# Mutations in a minibinder against a bacterial DUF4399 domain-containing protein

Target, a bacterial DUF4399 domain-containing protein: MNMINCTQRFSLGFILAASMVTGAHGATPAPDGASVYFVTPLDGQTVSAPVTVRYGLEGMGVAPAGVEREGTGHHHLLVDVDEMPAMDEPIPADEHHIHFGGGQTQTTLELEPGEHTLQLLVGDHLHVPHEPPVMSEKITITVE

Starting binder: MDWYRAIMEIVRLYEGADDPEVRRQLRAIREAAREVHARGNSPLLQNILEYLYEKSVIAVKAYLERVARRARQ

Predicted starting complex, target first:
Amino acid sequence: MNMINCTQRFSLGFILAASMVTGAHGATPAPDGASVYFVTPLDGQTVSAPVTVRYGLEGMGVAPAGVEREGTGHHHLLVDVDEMPAMDEPIPADEHHIHFGGGQTQTTLELEPGEHTLQLLVGDHLHVPHEPPVMSEKITITVE
Amino acid sequence: MDWYRAIMEIVRLYEGADDPEVRRQLRAIREAAREVHARGNSPLLQNILEYLYEKSVIAVKAYLERVARRARQ
């Protein structure tokens, strides 16, 4: 099944949140060597729900959303997302895009049994990805 | 934190701003917040409300910066 078709219907309910980006926002530069990564789970891991996801950030500091500080950002977790969001707009928030605007570095997910993909993307103080984007590899886990 | 009430208070405080951009942003945020609030109180819905609150603060900060810039001219 094509995830784009499913997310199209539900994403229309939240397009207003994404469309609230107004005016030009100059891209926030990513520091050289910035990287974002999963601590847990590992790619290919079989896990039980609820799934504890722990993630980190190297070469950048974690700051809450809305706090503008050079060399900082906060995590967004993409769950079962095939197509990355636009890199020049705020990362959306919905059932597949979970943000950690308080600077949290772990969470617990309730996922249905089966295969799921997870990927991290760092957002700046306006929830917009940095330039170049700071994103992890996409991992696949199995929830039993 | 009651994200929904926080959003509505920001909207109430700034809905009369003499700046059509912030009014449009806050109106859109209010409508999105109402839709999310009506759907329930799950952790996912609270995550979305927190995001909408943060966008309302961002919109107001941008408005206040425009006001301050105009006052210096």
């Amino acid at each position: 099944m094509n995830m784009i078709n499913c997310t199209q219907r539900f994403s229309l309910g939240f397009i207003l949140a994404a469309s609230m980006v107004t005016g030009a926002h100059g891209a926030t530069p990513a520091p050289d060597g910035a990287s974002v990564y999963f601590v847990t789970p590992l790619d290919g891991q079989t896990v039980s729900a609820p799934v504890t996801v722990r993630y980190g950030l190297e070469g950048m500091g974690v700051a809450p959303a809305g706090v503008e500080r050079e060399g900082t950002g906060h995590h967004h977790l993409l769950v079962d997302v095939d197509e990355m969001p636009a890199m020049d707009e705020p990362i959306p928030a919905d059932e597949h895009h979970i943000h950690f605007g308080g600077g949290q570095t772990q969470t617990t997910l309730e996922l249905e049994p089966g295969e799921h993909t997870l990927q991290l993307l760092v957002g700046d103080h306006l929830h917009v990805p940095h330039e170049p984007p700071v994103m992890s590899e996409k991992i696949t886990i199995t929830v039993e | 934190m009651d994200w929904y009430r926080a959003i509505m208070e920001i909207v109430r405080l700034y809905e009369g701003a003499d700046d059509p951009e912030v009014r449009r942003q806050l109106r859109a945020i209010r409508e999105a917040a109402r839709e999310v609030h009506a759907r329930g109180n799950s952790p996912l819905l609270q995550n979305i409300l927190e995001y909408l609150y943060e966008k309302s603060v961002i919109a107001v900060k941008a408005y206040l910066e425009r006001v301050a810039r105009r006052a210096r001219q």

Every structure and effect described here was predicted by computation, not measured.

## Candidate 1: E35D+L44F+E54Y

Per the model, binding after E35D+L44F+E54Y fell far below that of the starting design, the first incumbent. Binder Glu54 had hydrogen-bonded to target His99 and His127, Leu44 had rested against target Glu95, and Glu35 had only grazed the target. No reliable complex emerged, perhaps because a bulky phenol could not replace a carboxylate between two histidines.

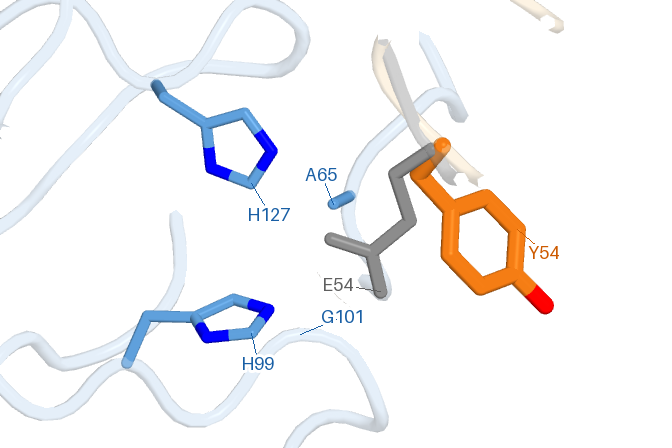
E54Y overlaid on the incumbent's pose near target Ala65, His99 and His127, with the old side chain gray, the new one orange and the target's residues blue. Each close-up shows one of several predicted models, with close polar atoms joined by dashes; the discussion ignores those that don't recur across predictions.

## Candidate 2: N47D+E54D

N47D+E54D greatly weakened predicted binding and left the binder's placement uncertain. Binder Asn47 had hydrogen-bonded to both backbone and side chain of target His99. Although both mutations looked conservative, aspartate lacks the amide donor at 47 and may have fallen short of the target histidines at 54.

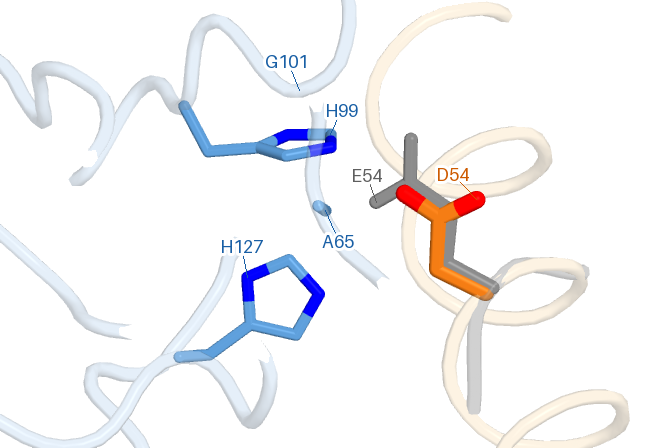
E54D overlaid on the incumbent's pose, beside target His99 and His127.

## Candidate 3: L44A+Y51I+K55R

Once L44A+Y51I+K55R was in the sequence, predicted affinity was far lower, with no dependable docking. Binder Tyr51 had hydrogen-bonded to the backbone of target Ile91 and lain against Pro92, Ala93, His99 and His127. Isoleucine offered neither ring nor hydroxyl, a plausible cause, though binder Leu44 and the marginal Lys55 changed too.

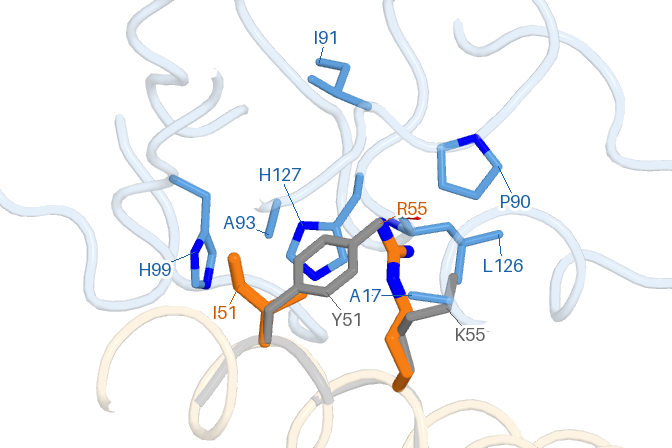
K55R and Y51I superimposed on the incumbent's pose, with target Pro90, Ile91, His99 and His127.

## Candidate 4: Q25K+L44G+I48L

With Q25K+L44G+I48L, computed affinity worsened sharply and no convincing complex formed. Binder Ile48 had nestled against target Phe14, Ala93 and Asp94, whereas Gln25 had merely brushed target Thr22. Leucine's different branching may have spoiled the fit at 48, while glycine removed the side chain at 44 and could have loosened the binder's third helix.

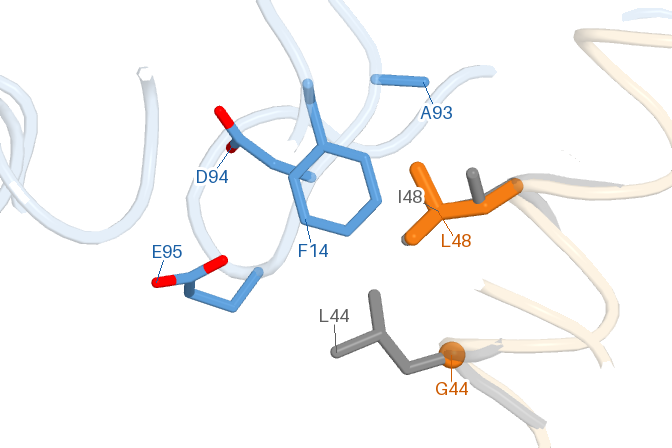
I48L and L44G overlaid on the incumbent's pose, with target Phe14, Ala93, Asp94 and Glu95.

## Candidate 5: N47Y+Y51M

The predicted verdict on N47Y+Y51M was a heavy loss. The binder gave up both the amide that bonded to target His99 and the phenol that reached target Ile91. It could not be placed reliably, suggesting that hydrophobic bulk was a poor substitute for these directional bonds.

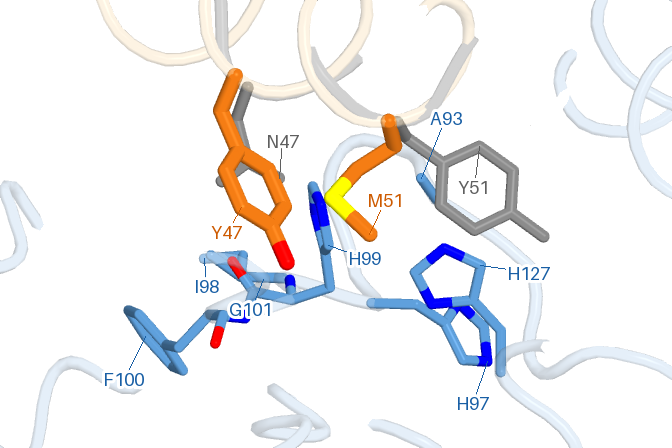
Y51M and N47Y set on the incumbent's pose, near target Ala93, Ile98, His99 and His127.

## Candidate 6: Q25R+E50D+K61Q

Carrying Q25R+E50D+K61Q, the binder was expected to attach far less firmly. Its Glu50 had leaned on target His99, and its Lys61 had hydrogen-bonded to the backbone of target Gly66. Shorter replacements may have missed both partners, but without a trustworthy structure, binder Arg25 remained a suspect too.

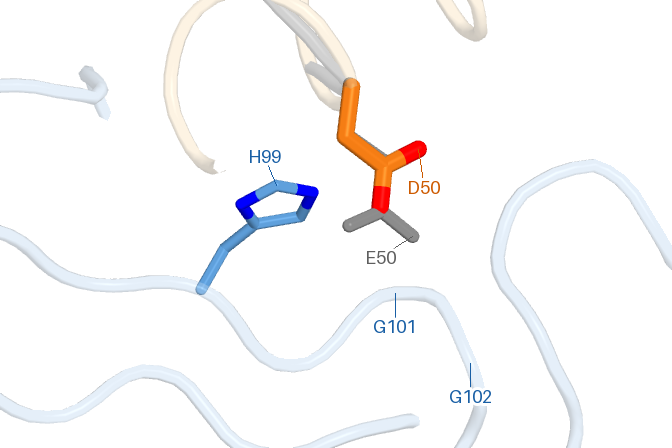
E50D overlaid on the incumbent's pose, beside target His99, Gly101 and Gly102.

## Candidate 7: L44R+K55M

Modelled binding moved upward after L44R+K55M, and this candidate became the incumbent. Binder Arg44 kept leucine's contact with target Glu95, added a hydrogen bond to its backbone and reached target Ile98. Binder Met55 settled against target Val21, which lysine had only skimmed, probably because an uncharged chain suited that nonpolar surface. The binder also shifted, bringing its Gln25 onto target Met20. Neither mutation could be credited alone.

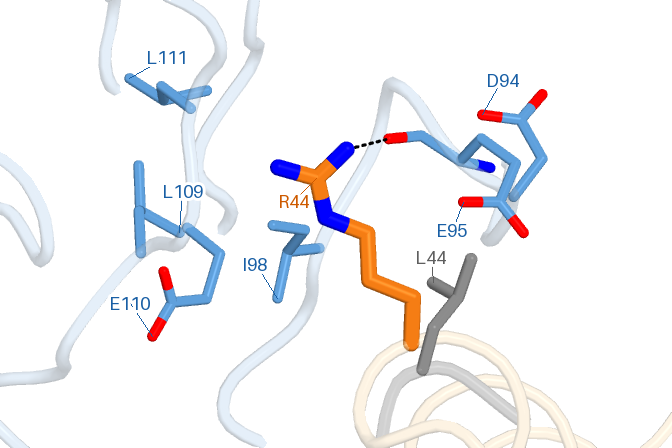
L44R beside target Asp94, Glu95 and Ile98.

## Candidate 8: R24L+N47S

R24L+N47S severely weakened predicted binding, leaving no well-defined complex. Binder Arg24 had touched target Met20, while Asn47 had contacted target Ile98 and bonded to His99. Serine, although polar, was probably too short to reproduce the amide's bonds.

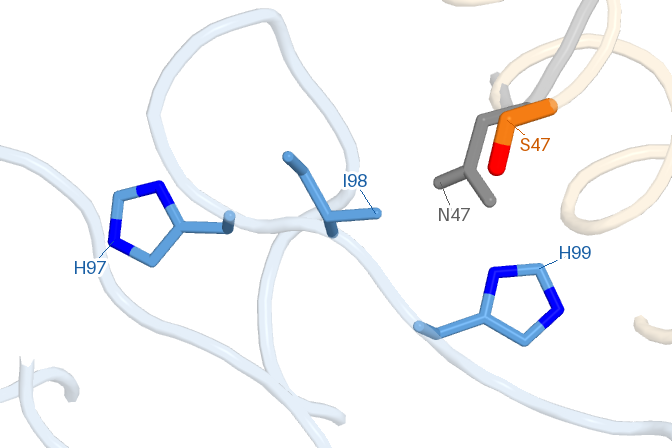
N47S with target His97, Ile98 and His99.

## Candidate 9: P20A+S42T+R44W

With P20A+S42T+R44W in place, predicted affinity was higher, and all three mutations were carried forward. Binder Trp44 gave up arginine's backbone bond and contact with target Ile98, lying instead against target Phe10, Asp94 and Glu95. Its broad ring plausibly bridged a target helix and loop. Binder positions 20 and 42 made no lasting contact before or after, though removing a helical proline may have helped indirectly.

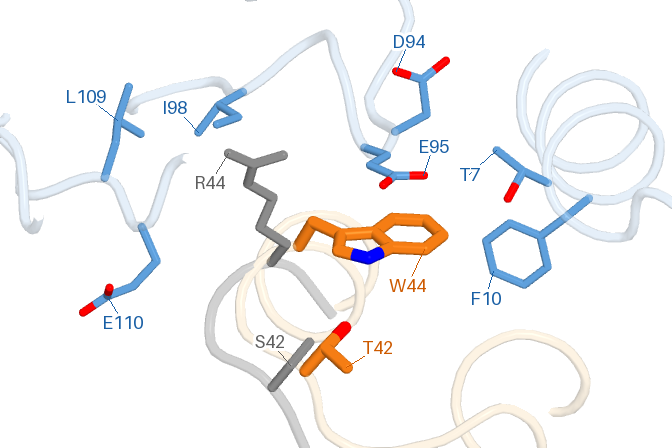
R44W and S42T near target Phe10, Asp94, Glu95 and Ile98.

## Candidate 10: E15R+N41D+S56A

E15R+N41D+S56A was entered, and computed affinity improved, making this the new incumbent. None of these positions steadily touched the target in either form. Elsewhere, binder Tyr51 gained packing against target Ile91, while binder Glu35 and Val36 lost contact with target Phe10. The contacts did not clearly explain the gain.

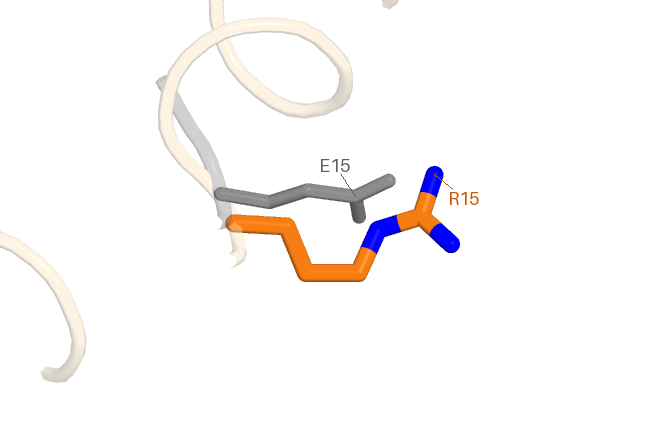
E15R, with no target residue close enough to draw.

## Candidate 11: A28R+W44N

A28R+W44N was judged a loss in predicted binding. Binder Ala28 had fitted against target Ala17 and Met20; arginine instead hydrogen-bonded to target Ser19. Binder Asn44 bonded to the backbone of target Asp94 and Glu95 but lacked tryptophan's contact with Phe10, and the binder shifted. The new hydrogen bonds apparently did not repay the lost packing.

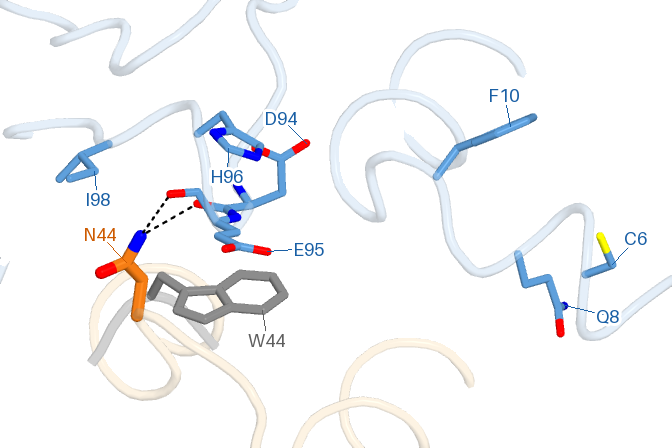
W44N among target Phe10, Asp94, Glu95 and Ile98.

## Candidate 12: T42S+W44R+E50Q

Bearing T42S+W44R+E50Q, the binder was predicted to hold much less firmly. Its Gln50 still lay against target His99, and position 42 still made no steady contact. Binder Arg44 regained the backbone bond to target Glu95 but lost Phe10. In the shifted complex, binder Ala28 left target Ala17 and Met20, suggesting a poorer seat on that helix.

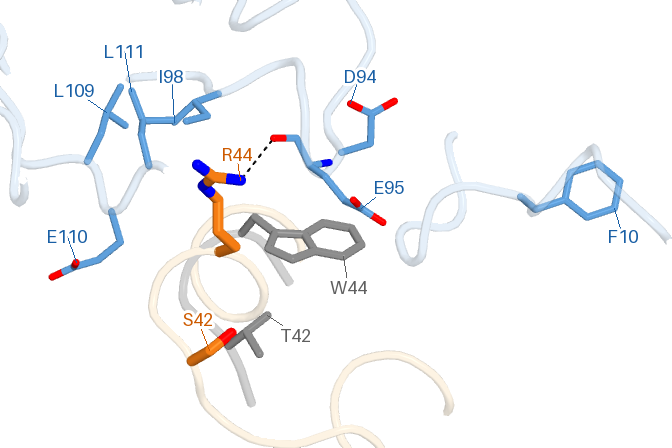
W44R and T42S near target Phe10, Glu95 and Ile98.

## Candidate 13: I29E+L45V+E50H

According to the model, binding dropped steeply after I29E+L45V+E50H, and the binder's position became unclear. Its Ile29 had contacted target Val21, a nonpolar partner likely to disfavor glutamate. Histidine at binder position 50 may also have fitted poorly beside target His99. Binder Leu45 had made no stable contact.

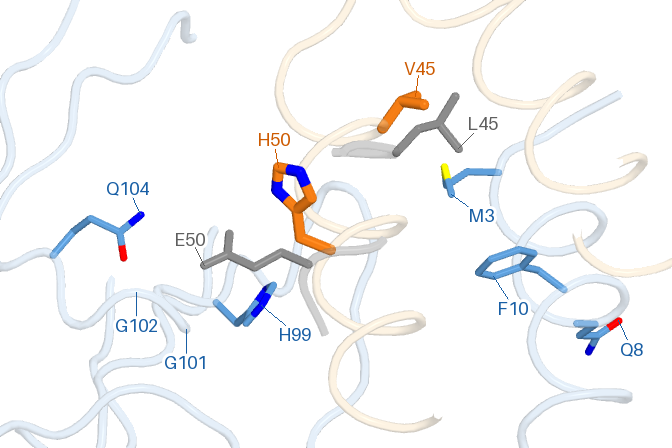
E50H and L45V with target Phe10, His99, Gly101 and Gln104.

## Candidate 14: I29T+A32I+E54N

I29T+A32I+E54N drastically weakened modelled binding, and no credible arrangement emerged. Threonine offered target Val21 less nonpolar surface than binder Ile29 had. Isoleucine may have crowded the spot where binder Ala32 grazed target Gly13, Phe14 and Ala17, and binder Asn54 lacked the charge and reach that glutamate had presented to the target histidines.

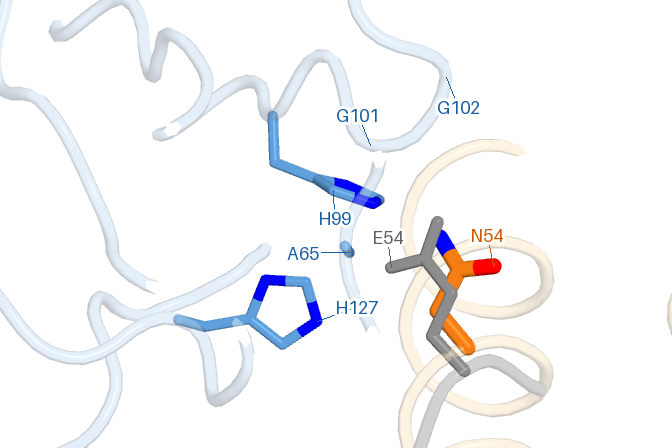
E54N beside target Ala65, His99 and His127.

## Candidate 15: E35A+R39Q+L45V

Once E35A+R39Q+L45V was introduced, expected affinity was lower. Binder Arg39 had lain against target Phe10, whereas glutamine only brushed target Cys6. Binder position 35 stayed marginal and 45 still lacked steady contact. Losing the arginine–aromatic pairing may have outweighed new contacts from binder Val36 and Trp44 to target Phe10 and Glu95, respectively.

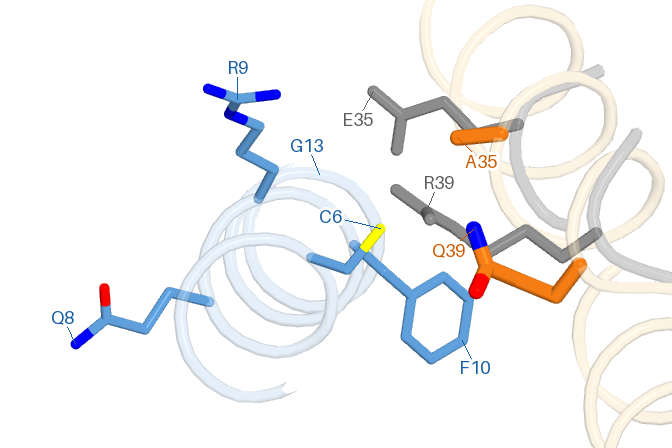
R39Q and E35A near target Cys6, Phe10 and Gly13.

## Candidate 16: N47V+E54L

For N47V+E54L, computed affinity was far worse and the docking unreliable. Neither new side chain could supply the hydrogen bonds that binder Asn47 and Glu54 had made to target His99, or Glu54's bond to target His127. This patch appeared to need polar partners.

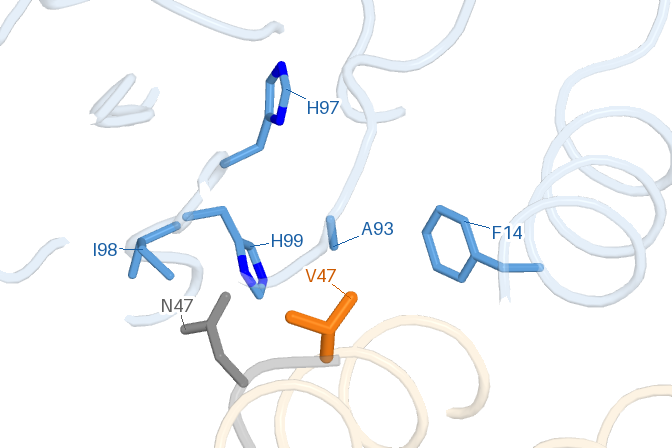
N47V overlaid on the incumbent's pose, with target His97, Ile98 and His99.

## Candidate 17: A32R+Y51Q

The model's verdict on A32R+Y51Q was a large loss. Binder Arg32 formed a salt bridge with target Asp94, where alanine had made only glancing target contacts. Binder Gln51 engaged target His99 but surrendered tyrosine's contacts with Phe14, Ile91, Ala93 and His127. The binder adopted a different orientation, and the new ion pair apparently could not compensate.

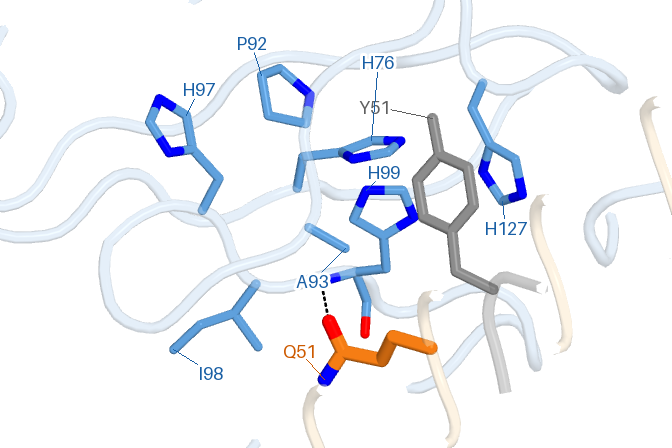
Y51Q with target Pro92, Ala93, His99 and His127.

## Candidate 18: Y51H+M55W+K61Y

Carrying Y51H+M55W+K61Y, the binder was expected to attach far more weakly, and its placement was unresolved. Its His51 probably could not reach the backbone of target Ile91 as tyrosine had. Tryptophan may have been too large where binder Met55 met target Ala18 and Val21, and K61Y removed the amine that bonded to target Gly66.

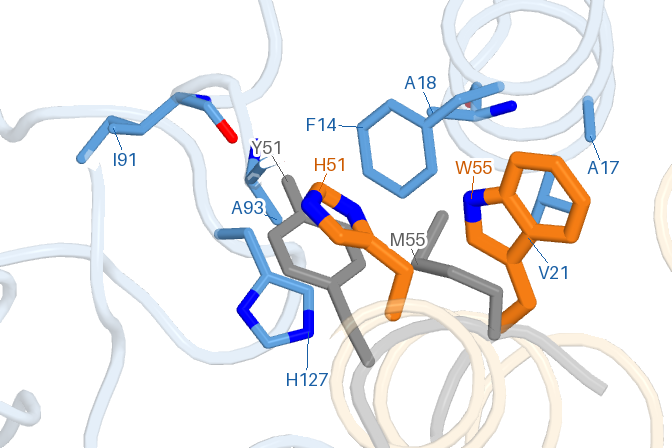
Y51H and M55W superimposed on the incumbent's pose, near target Phe14, Ala18, Val21 and Ile91.

## Candidate 19: L13A+W44R+V57Q

Predicted binding after L13A+W44R+V57Q fell far below the incumbent's. Binder Arg44 again bonded to the backbone of target Glu95 without contacting Phe10, and the binder shifted, separating its Gln25 from target Val21 and its Ala28 from target Ala17 and Met20. The resemblance to candidate 12 implicated W44R, although binder positions 13 and 57, which lacked steady target contacts, could have affected the fold.

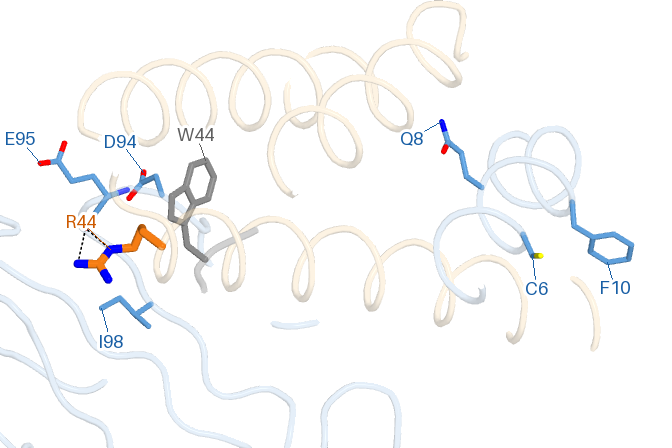
W44R beside target Phe10, Asp94, Glu95 and Ile98.

## The resulting design

Candidate 10 was the best overall, with a confidently modelled interface and far better predicted binding than the start. It carried E15R+P20A+N41D+S42T+L44W+K55M+S56A.

Final binder: MDWYRAIMEIVRLYRGADDAEVRRQLRAIREAAREVHARGDTPWLQNILEYLYEMAVIAVKAYLERVARRARQ

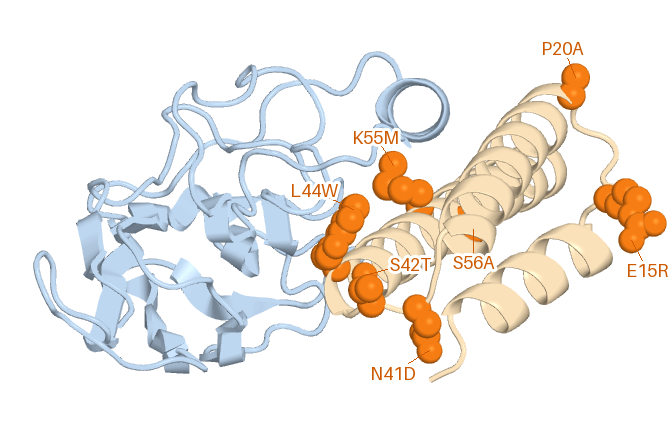
The final complex, with the target pale blue, the binder pale orange and side chains that differ from the start as orange spheres.

## What this target wants from a binder

The predictions favored a precise polar core on the binder's third helix: an amide at Asn47 for target His99, a long carboxylate at Glu54 for target His99 and His127, and a phenol at Tyr51 to pack broadly and bond to the backbone of target Ile91. Every candidate that altered one of these fared far worse. Binder Ile48, Glu50 and Lys61 were also best retained.

Around that core, they favored a broad aromatic at binder position 44, spanning target Phe10, Asp94 and Glu95, with binder Arg39 also against Phe10. The target's nonpolar helical surface from Ala17 to Val21 suited a small residue at binder position 28 and hydrophobic chains such as Ile29 and Met55.

The predictions disfavored shortening the core side chains or making them nonpolar, enlarging binder Ala28 or Ala32, and trading packing for new hydrogen bonds or a salt bridge. Because mutations always came in groups, each single-position preference remains an inference.